Engineer: The target is acylphosphatase from Deferribacter, with this sequence: MYKRLHAVVFGKVQGVGYRAFIYDKALSLGLKGFVKNLPDGTVEIEAEGDEIYLFQLLDKAKKGTPLTNVTNVDFKIYDDLKGYTTFKIAY

The starting nanobody, numbered sequentially along its chain, is: QVQLQESGGGLVQAGGSLRLSCAASGTTISRYFTGWYRQAPGKEREFVATILGTGTTFYADSVKGRFTISRDNAKNTVYLQMNSLKPEDTAVYYCAVAGKVVRRPGSSTRYWGQGTQVTVSS

Backbone model:
């Protein structure tokens, strides 16, 4: 089932290589969308693809890397698609 | 070859509890996506809960705090503990397992059980 994931990641997640980590995982999972720092210190992820791989991306997002400290991930899965064709780091 | 058998559904009063089981054969549930979906009459099938190969769990907002997904790898079985049940939880509950998919979008194999009915009366 091709779905759209929207997630907001909380914690020590900006300025620590987190977006590059998400970018790499999203590419390896064949997902399309973006990852972006928000002004409030959180990270926004939007990804489209098979919901199986959306949940795998969420798993990676929740774990992060040793340089990060993820305290929470708020997410929702939608049926409506925006039609992304690439995955990018957005600003 | 992949077969999923749900059990544990039934009729229960609001506020009650049920435990669903999904026994799998022909695949190893601990490797990939394993989870529960539900479908109420007249509605589309919706996500309920998942436990990933790493043990990470995710829940739909409507069940968070009330439902718990777990698994027993020795029995190749996934469970859904449903507490504080509400009439709106009434649905057919489906177990799902996803097969391996490599880096190609739109390429996946998912297996479904036949479903088990859960009915919550007021």
């Amino acid at each position: 089932m091709y779905k759209r994931l929207h997630a907001v990641v909380f914690g020590k997640v900006q300025g620590v290589g987190y977006r590059a980590f998400i970018y790499d995982k999203a590419l390896s999972l064949g997902l399309k969308g973006f990852v972006k720092n928000l002004p409030d210190g959180t990270v926004e992820i939007e990804a489209e693809g098979d919901e199986i791989y959306l949940f795998q991306l969420l798993d990676k997002a929740k774990k992060g890397t040793p340089l990060t400290n993820v305290t929470n991930v708020d997410f929702k899965i939608y049926d409506d698609l925006k039609g992304y064709t690439t995955f990018k780091i957005a600003y | 070859q992949v077969q999923l058998q749900e059990s544990g559904g039934g009729l229960v009063q609001a506020g009650g509890s049920l435990r669903l089981s999904c026994a799998a054969s022909g695949t190893t549930i601990s490797r990939y996506f394993t989870g529960w979906y539900r479908q109420a009459p007249g509605k589309e099938r919706e996500f309920v809960a998942t436990i990933l190969g790493t043990g990470t769990t995710f829940y739909a907002d409507s069940v968070k705090g009330r439902f718990t997904i777990s698994r027993d790898n020795a029995k190749n079985t996934v469970y859904l503990q449903m507490n504080s049940l509400k009439p709106e939880d009434t649905a057919v509950y489906y177990c799902a397992v996803a097969g391996k998919v490599v880096r190609r979008p739109g390429s996946s194999t998912r297996y479904w059980g036949q479903g088990t009915q859960v009915t919550v009366s007021s």

Analyst: All structures and binding effects here are computed, and it would take experiments to confirm them.

Engineer: The first round changes the binder's Phe33 to Asn, in CDR1. What happens?

Analyst: The swap is predicted to be neutral, so the starting design remains the template, the best design so far and the base for the next swap. The phenyl ring rests against the target's Ile52, whereas the smaller, polar Asn only grazes Ile52 and Gln56. The binder's Thr54 also loses its packing against target Asp59, at no apparent cost.

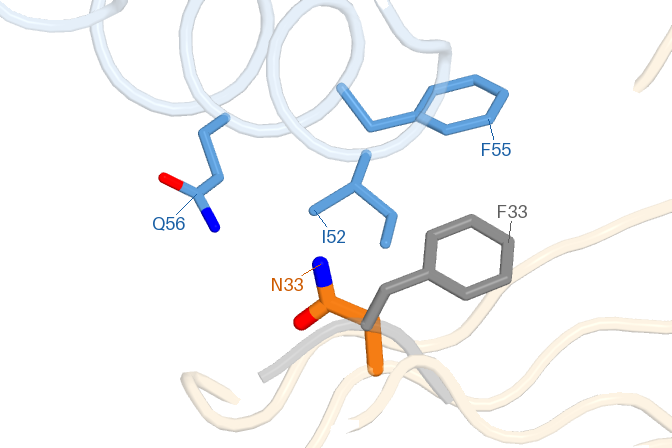
Phe33 to Asn, with the old side chain in gray, the new one in orange, and target Ile52, Phe55 and Gln56 in blue. Here and below, any dashes link polar atoms that lie close in one sampled model; the description keeps to bonds found in a majority of the models.

Engineer: What about Gly99 to Arg, in the binder's CDR3?

Analyst: Predicted binding is stronger, and Arg99 joins the template. Gly has no stable contact with the target, and Arg only brushes Ile52. Nearby, binder Lys100 takes over from Val101 against target Tyr53, while packing is lost between binder Thr54 and target Asp59, and between binder Arg110 and target Ile52. The benefit may be indirect, since replacing a flexible glycine can alter how a loop presents its other residues.

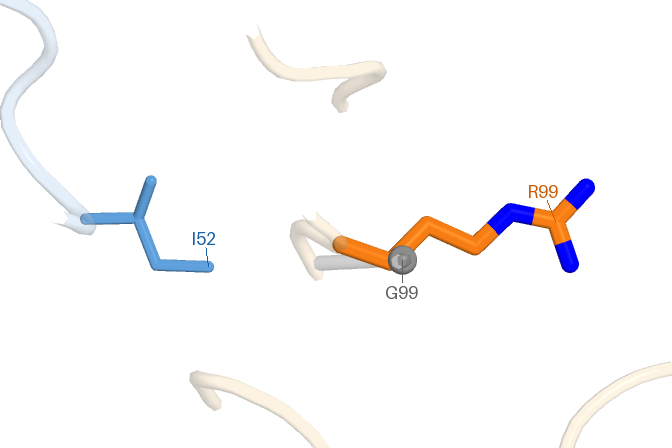
Gly99 to Arg, shown with target Ile52.

Engineer: How does the binder respond to Tyr59 to Val, in CDR2?

Analyst: Predicted binding is about the same, and the template keeps Tyr. Either side chain makes only glancing contact with the target's Phe75, so removing the ring probably takes little away from the interface.

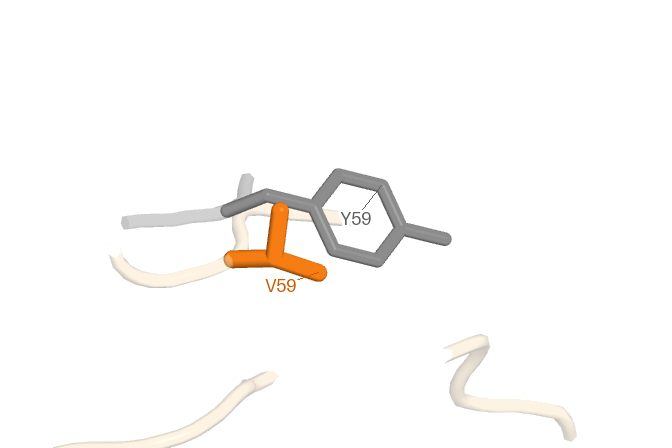
Tyr59 to Val, with no target residue close enough to be drawn.

Engineer: Back in CDR1, what does Phe33 to Asp do?

Analyst: It brings neither a predicted gain nor a loss, so Phe stays. In this template the ring lies against target Ile52 and Phe55. Asp retains Ile52, gives up Phe55 and forms a hydrogen bond with target Gln56.

The binder also shifts on the target. Its Tyr37 loses both packing and hydrogen bonding to target Glu51, which its Phe47 now contacts, and its Thr109 meets target Asp50 and hydrogen-bonds to it. Binder Glu44 also moves away from the like charge of target Asp79. These changes plausibly cancel out.

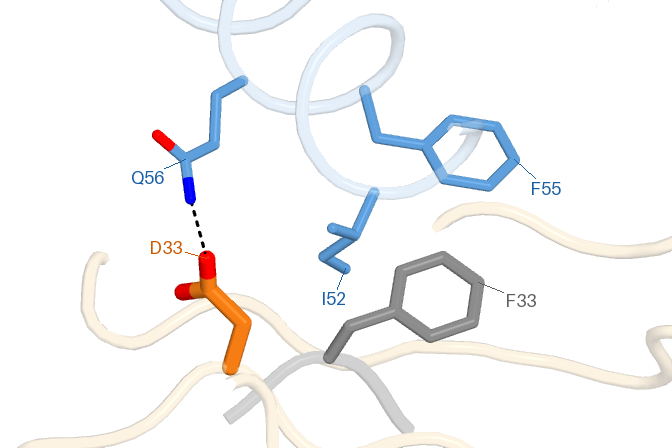
Phe33 to Asp, beside target Ile52, Phe55 and Gln56.

Engineer: The next round takes the binder's Lys100 to Arg, in CDR3. How does it fare?

Analyst: It is predicted to be neutral and is not carried forward. Both side chains are long and positively charged, and both lie against the target's Tyr53, so they appear to do the same job.

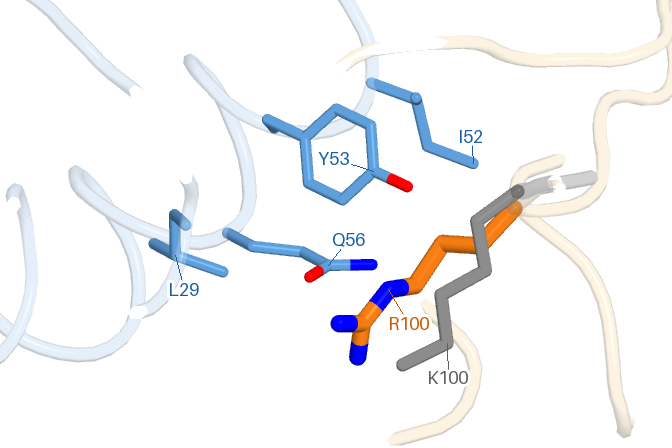
Lys100 to Arg, with target Leu29, Ile52, Tyr53 and Gln56.

Engineer: And the binder's Phe33 to Val?

Analyst: Predicted binding is weaker, so the template is unchanged. Val still touches target Ile52 but no longer reaches Phe55. That alone cannot explain the result, because Asn and Asp also lack the Phe55 contact and are tolerated. Both of those polar residues at least approach target Gln56, so one reading is that the short, branched Val gives up the ring's reach and offers nothing in return.

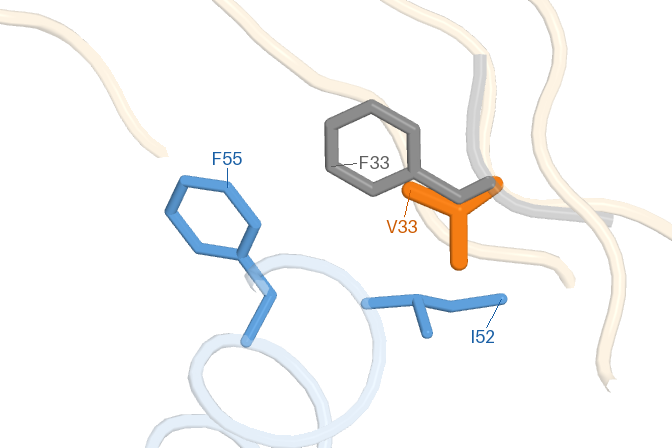
Phe33 to Val, next to target Ile52 and Phe55.

Engineer: What comes of Thr56 to Ala, in the binder's CDR2?

Analyst: There is no real change in predicted binding, and Thr is retained. It sits against the target's Asp59 and forms a hydrogen bond with it, while Ala has no hydroxyl and hardly reaches that residue. The bond seems dispensable, perhaps because water can serve the carboxylate about as well.

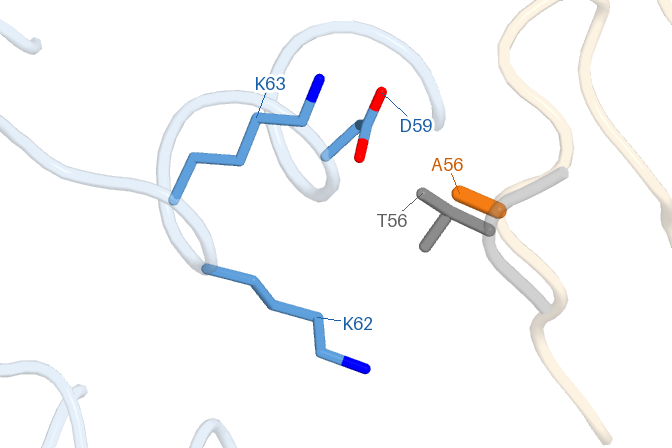
Thr56 to Ala, with target Asp59, Lys62 and Lys63.

Engineer: How about Lys100 to Leu, in CDR3?

Analyst: This swap is predicted to be neutral, leaving Lys in the template. Leu keeps the contact with target Tyr53 and adds Ile52, which the binder's Arg110 also touches again. Lys, Arg and Leu can all lay a stretch of hydrocarbon against the tyrosine ring, which suggests that this position does not need a positive charge.

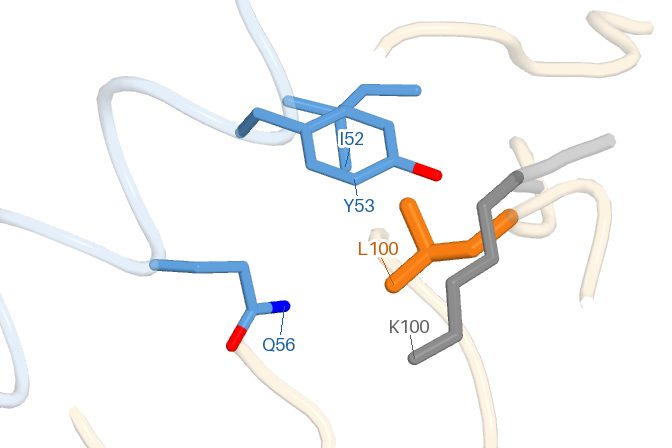
Lys100 to Leu, alongside target Ile52, Tyr53 and Gln56.

Engineer: What is the effect of Thr56 to Gln, in CDR2?

Analyst: Predicted binding holds level, and the swap is set aside. Although Gln can donate hydrogen bonds, its longer side chain does not reproduce the one from Thr to target Asp59 and only skims that residue. As with Ala, losing the bond makes little difference.

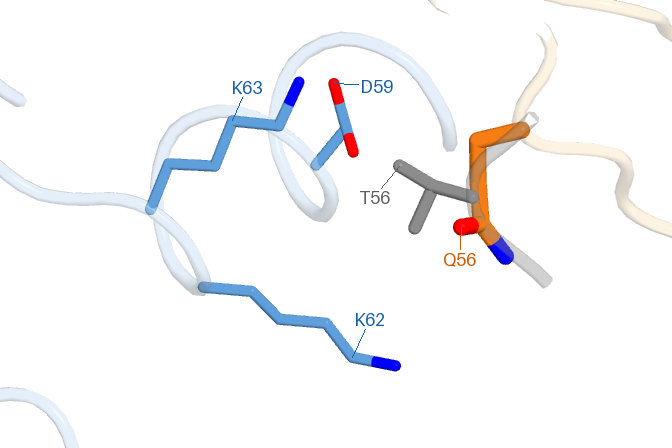
Thr56 to Gln, shown with target Asp59, Lys62 and Lys63.

Engineer: This round changes the binder's Ala98 to Lys, near the start of CDR3. What is the result?

Analyst: A large predicted loss, so Ala stays. Its methyl group sits against the target's Ile52. Lys touches Asp50, Ile52 and Tyr53 on the target and forms a salt bridge with Asp50, while binder Lys100 loses its contact with Tyr53.

The added contacts look attractive and do not explain so large a drop. Possibly a long, charged chain crowds a space suited to a methyl group, or the salt bridge cannot repay the cost of stripping water from the charge.

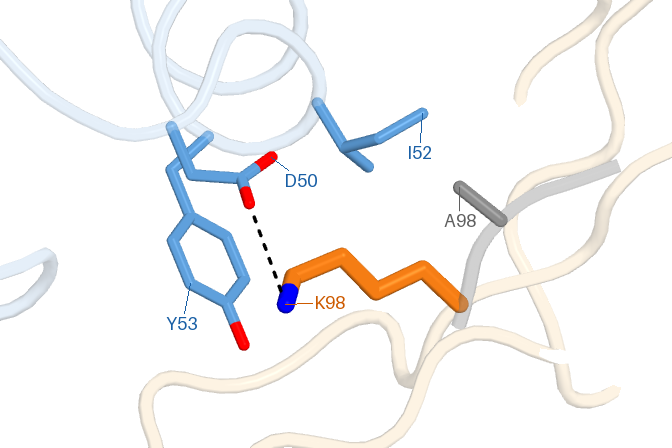
Ala98 to Lys, with target Asp50, Ile52 and Tyr53.

Engineer: Further along CDR3, what does Ser107 to Phe give?

Analyst: It is predicted to be neutral, and the template keeps Ser. The residue hydrogen-bonds to target Tyr53 through the backbone, and the bond persists with Phe. That fits a contact that is largely indifferent to the side chain, and the ring finds no partner of its own.

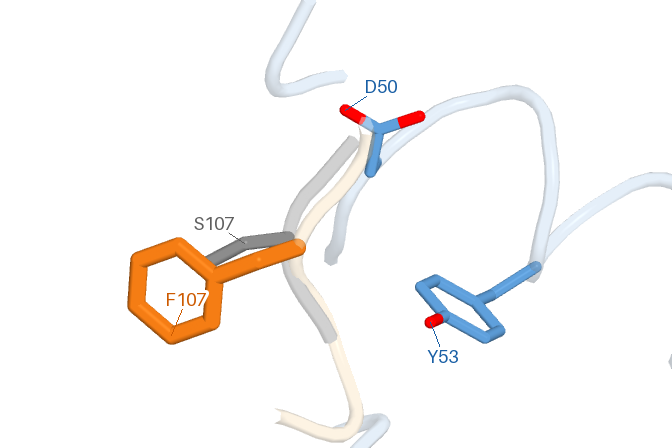
Ser107 to Phe, near target Asp50 and Tyr53.

Engineer: And Thr57 to Asn, in the binder's CDR2?

Analyst: Predicted binding is essentially unchanged, so Thr remains. It has only a marginal contact with the target's Lys62, and Asn has no lasting contact at all. There seems to be little here to lose.

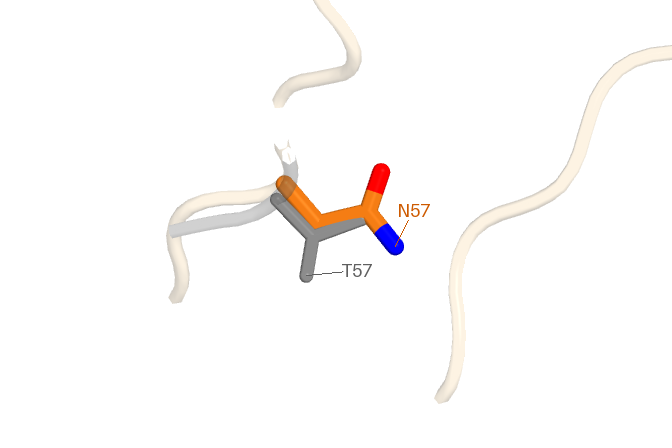
Thr57 to Asn, with no target residue near enough to show.

Engineer: What happens with Ser108 to Gly, in CDR3?

Analyst: The swap is predicted to be beneficial, and Gly108 enters the template alongside Arg99. Ser forms a hydrogen bond with target Asp50 and rests against Ile52. Gly gives up both and just grazes target Tyr53. Meanwhile, binder Lys100 leaves Tyr53, and Tyr32 in CDR1 settles against the target's Tyr53 and Gln56, with a backbone hydrogen bond to Gln56.

Glycine allows backbone shapes that other residues disfavor, so it may let the loops seat more comfortably. On that reading, the overall fit outweighs the local contacts lost.

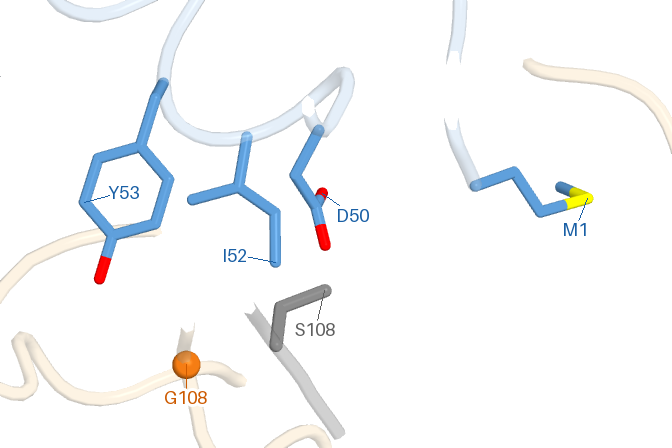
Ser108 to Gly, with target Met1, Asp50, Ile52 and Tyr53.

Engineer: In the same loop, how does Arg110 to Trp turn out?

Analyst: It gives a predicted gain, and the template takes on Trp110. Arg makes a salt bridge with target Asp50 and touches Ile52. Trp holds Asp50 through a hydrogen bond and spreads across the target's Met1, Asp50 and Glu51. The indole may suit this patch because it combines a broad packing surface with a hydrogen bond donor.

Other contacts move too, and may contribute. Binder Phe47 reaches target Phe75, binder Phe58 meets target Asp59, and binder Lys100 returns to target Tyr53, while the contacts that Tyr32 gains in the previous round disappear.

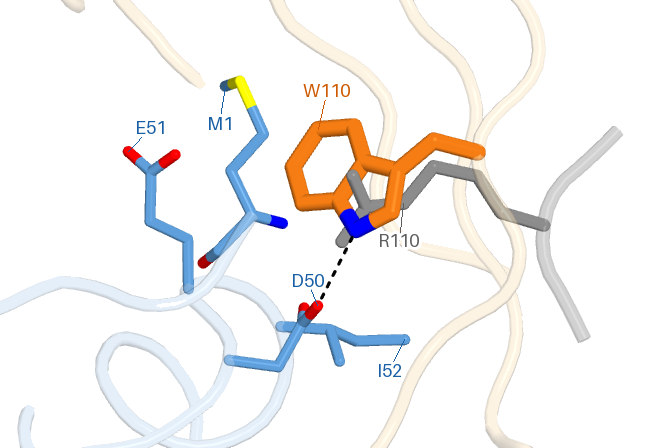
Arg110 to Trp, beside target Met1, Asp50, Glu51 and Ile52.

Engineer: What about its neighbor in the binder, Thr109 to Ile?

Analyst: That is predicted to be neutral and is not adopted. Neither residue engages the target consistently in this template, so the extra hydrophobic surface of Ile presumably has nothing to act on.

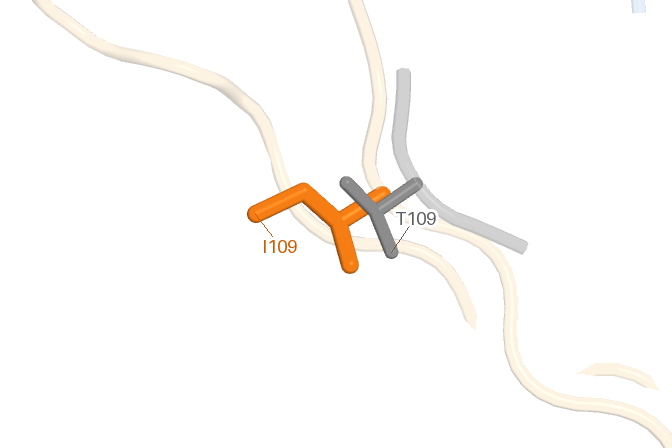
Thr109 to Ile, with no target residue within drawing range.

Engineer: The next swap is Phe58 to Ile, in the binder's CDR2. What do the predictions say?

Analyst: It is predicted to be strongly deleterious, and Phe stays. The ring contacts Phe55, Leu58, Asp59 and Lys62 on a target helix, as well as Phe75 on a strand. With Ile, the binder cannot be placed reliably on the target, so its new contacts are unknown. Since Ile is also hydrophobic, the likely inference is that this site needs the breadth and flat shape of a ring to span helix and strand.

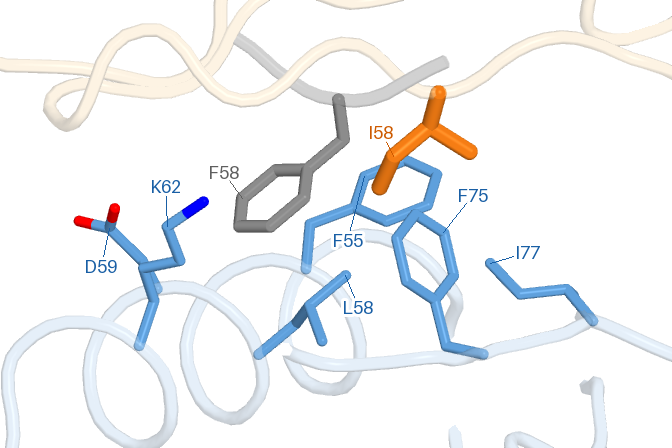
Phe58 to Ile, with target Phe55, Leu58, Asp59, Lys62, Phe75 and Ile77.

Engineer: How does Val101 to Ala, in CDR3, compare with the template?

Analyst: Predicted binding is much the same, so Val is kept. It has only a faint contact with target Tyr53, which Ala loses. Binder Gly108 picks up a backbone hydrogen bond to target Asp50, with no evident net benefit.

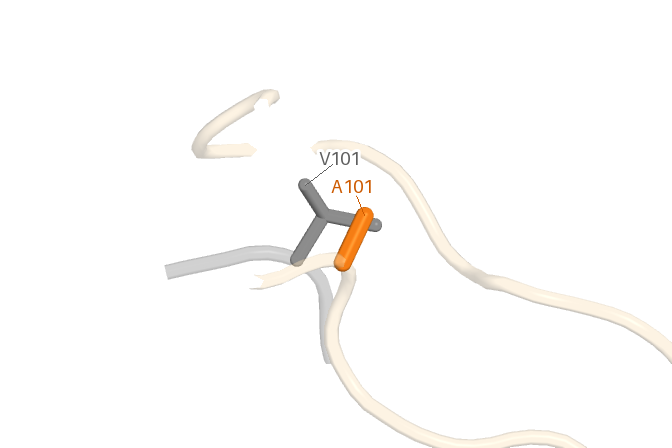
Val101 to Ala, with no target residue close enough to appear.

Engineer: And Thr56 to Ser, in CDR2?

Analyst: The swap is predicted to be neutral, and the template stands. Ser preserves the hydrogen bond to target Asp59 but, lacking the methyl group, loses the packing. Since Ala and Gln are tolerated too, the position appears permissive with or without that bond.

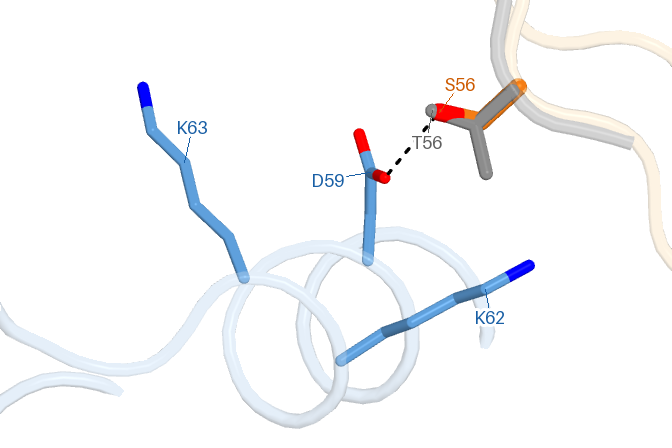
Thr56 to Ser, alongside target Asp59, Lys62 and Lys63.

Engineer: Which design comes out best overall?

Analyst: The one combining Gly99 to Arg, Ser108 to Gly and Arg110 to Trp, all in CDR3. Its predicted binding is far stronger than that of the starting design, and its interface is modelled with confidence. Its sequence is: QVQLQESGGGLVQAGGSLRLSCAASGTTISRYFTGWYRQAPGKEREFVATILGTGTTFYADSVKGRFTISRDNAKNTVYLQMNSLKPEDTAVYYCAVARKVVRRPGSGTWYWGQGTQVTVSS

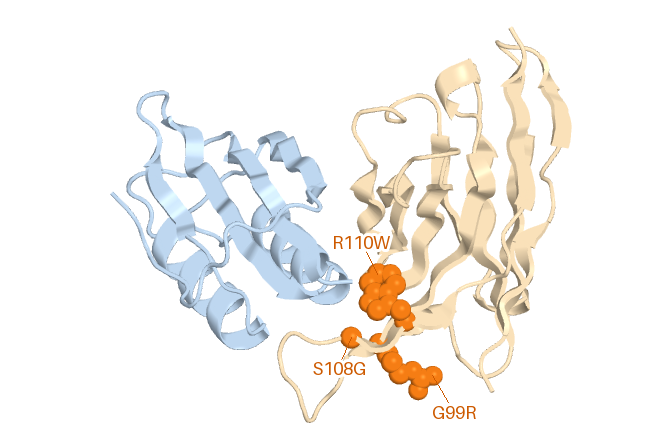
The whole final complex, with the target in pale blue, the binder in pale orange and the side chains that differ from the start as orange spheres.

Engineer: So what does this target want from a binder?

Analyst: The predictions favor aromatic and hydrophobic cover for the target's Ile52, Phe55 and Phe75. On the binder, that means a ring at Phe58 and a small side chain at Ala98, the positions where swaps bring the largest predicted losses. Binder Phe33 covers the same patch, though Asn or Asp can stand in. The binder's Phe47, Thr50 and Leu52 also lie against target Phe55, and its Tyr37 and Thr54 hydrogen-bond to target Glu51 and Asp59 respectively, but no swap tests those positions.

Around the target's Met1, Asp50 and Glu51, the predictions prefer a broad Trp at binder position 110 to a charge-matched Arg. They also favor Arg99 and Gly108 in the binder, probably for their effect on loop shape. Binder position 100 accepts Lys, Arg or Leu against target Tyr53, and the swaps tried at 56, 57, 59, 101, 107 and 109 matter little.

The changes to avoid, by these predictions, are trading the binder's rings at 58 or 33 for branched aliphatic side chains, and putting a long, charged residue at 98, even when it offers a salt bridge.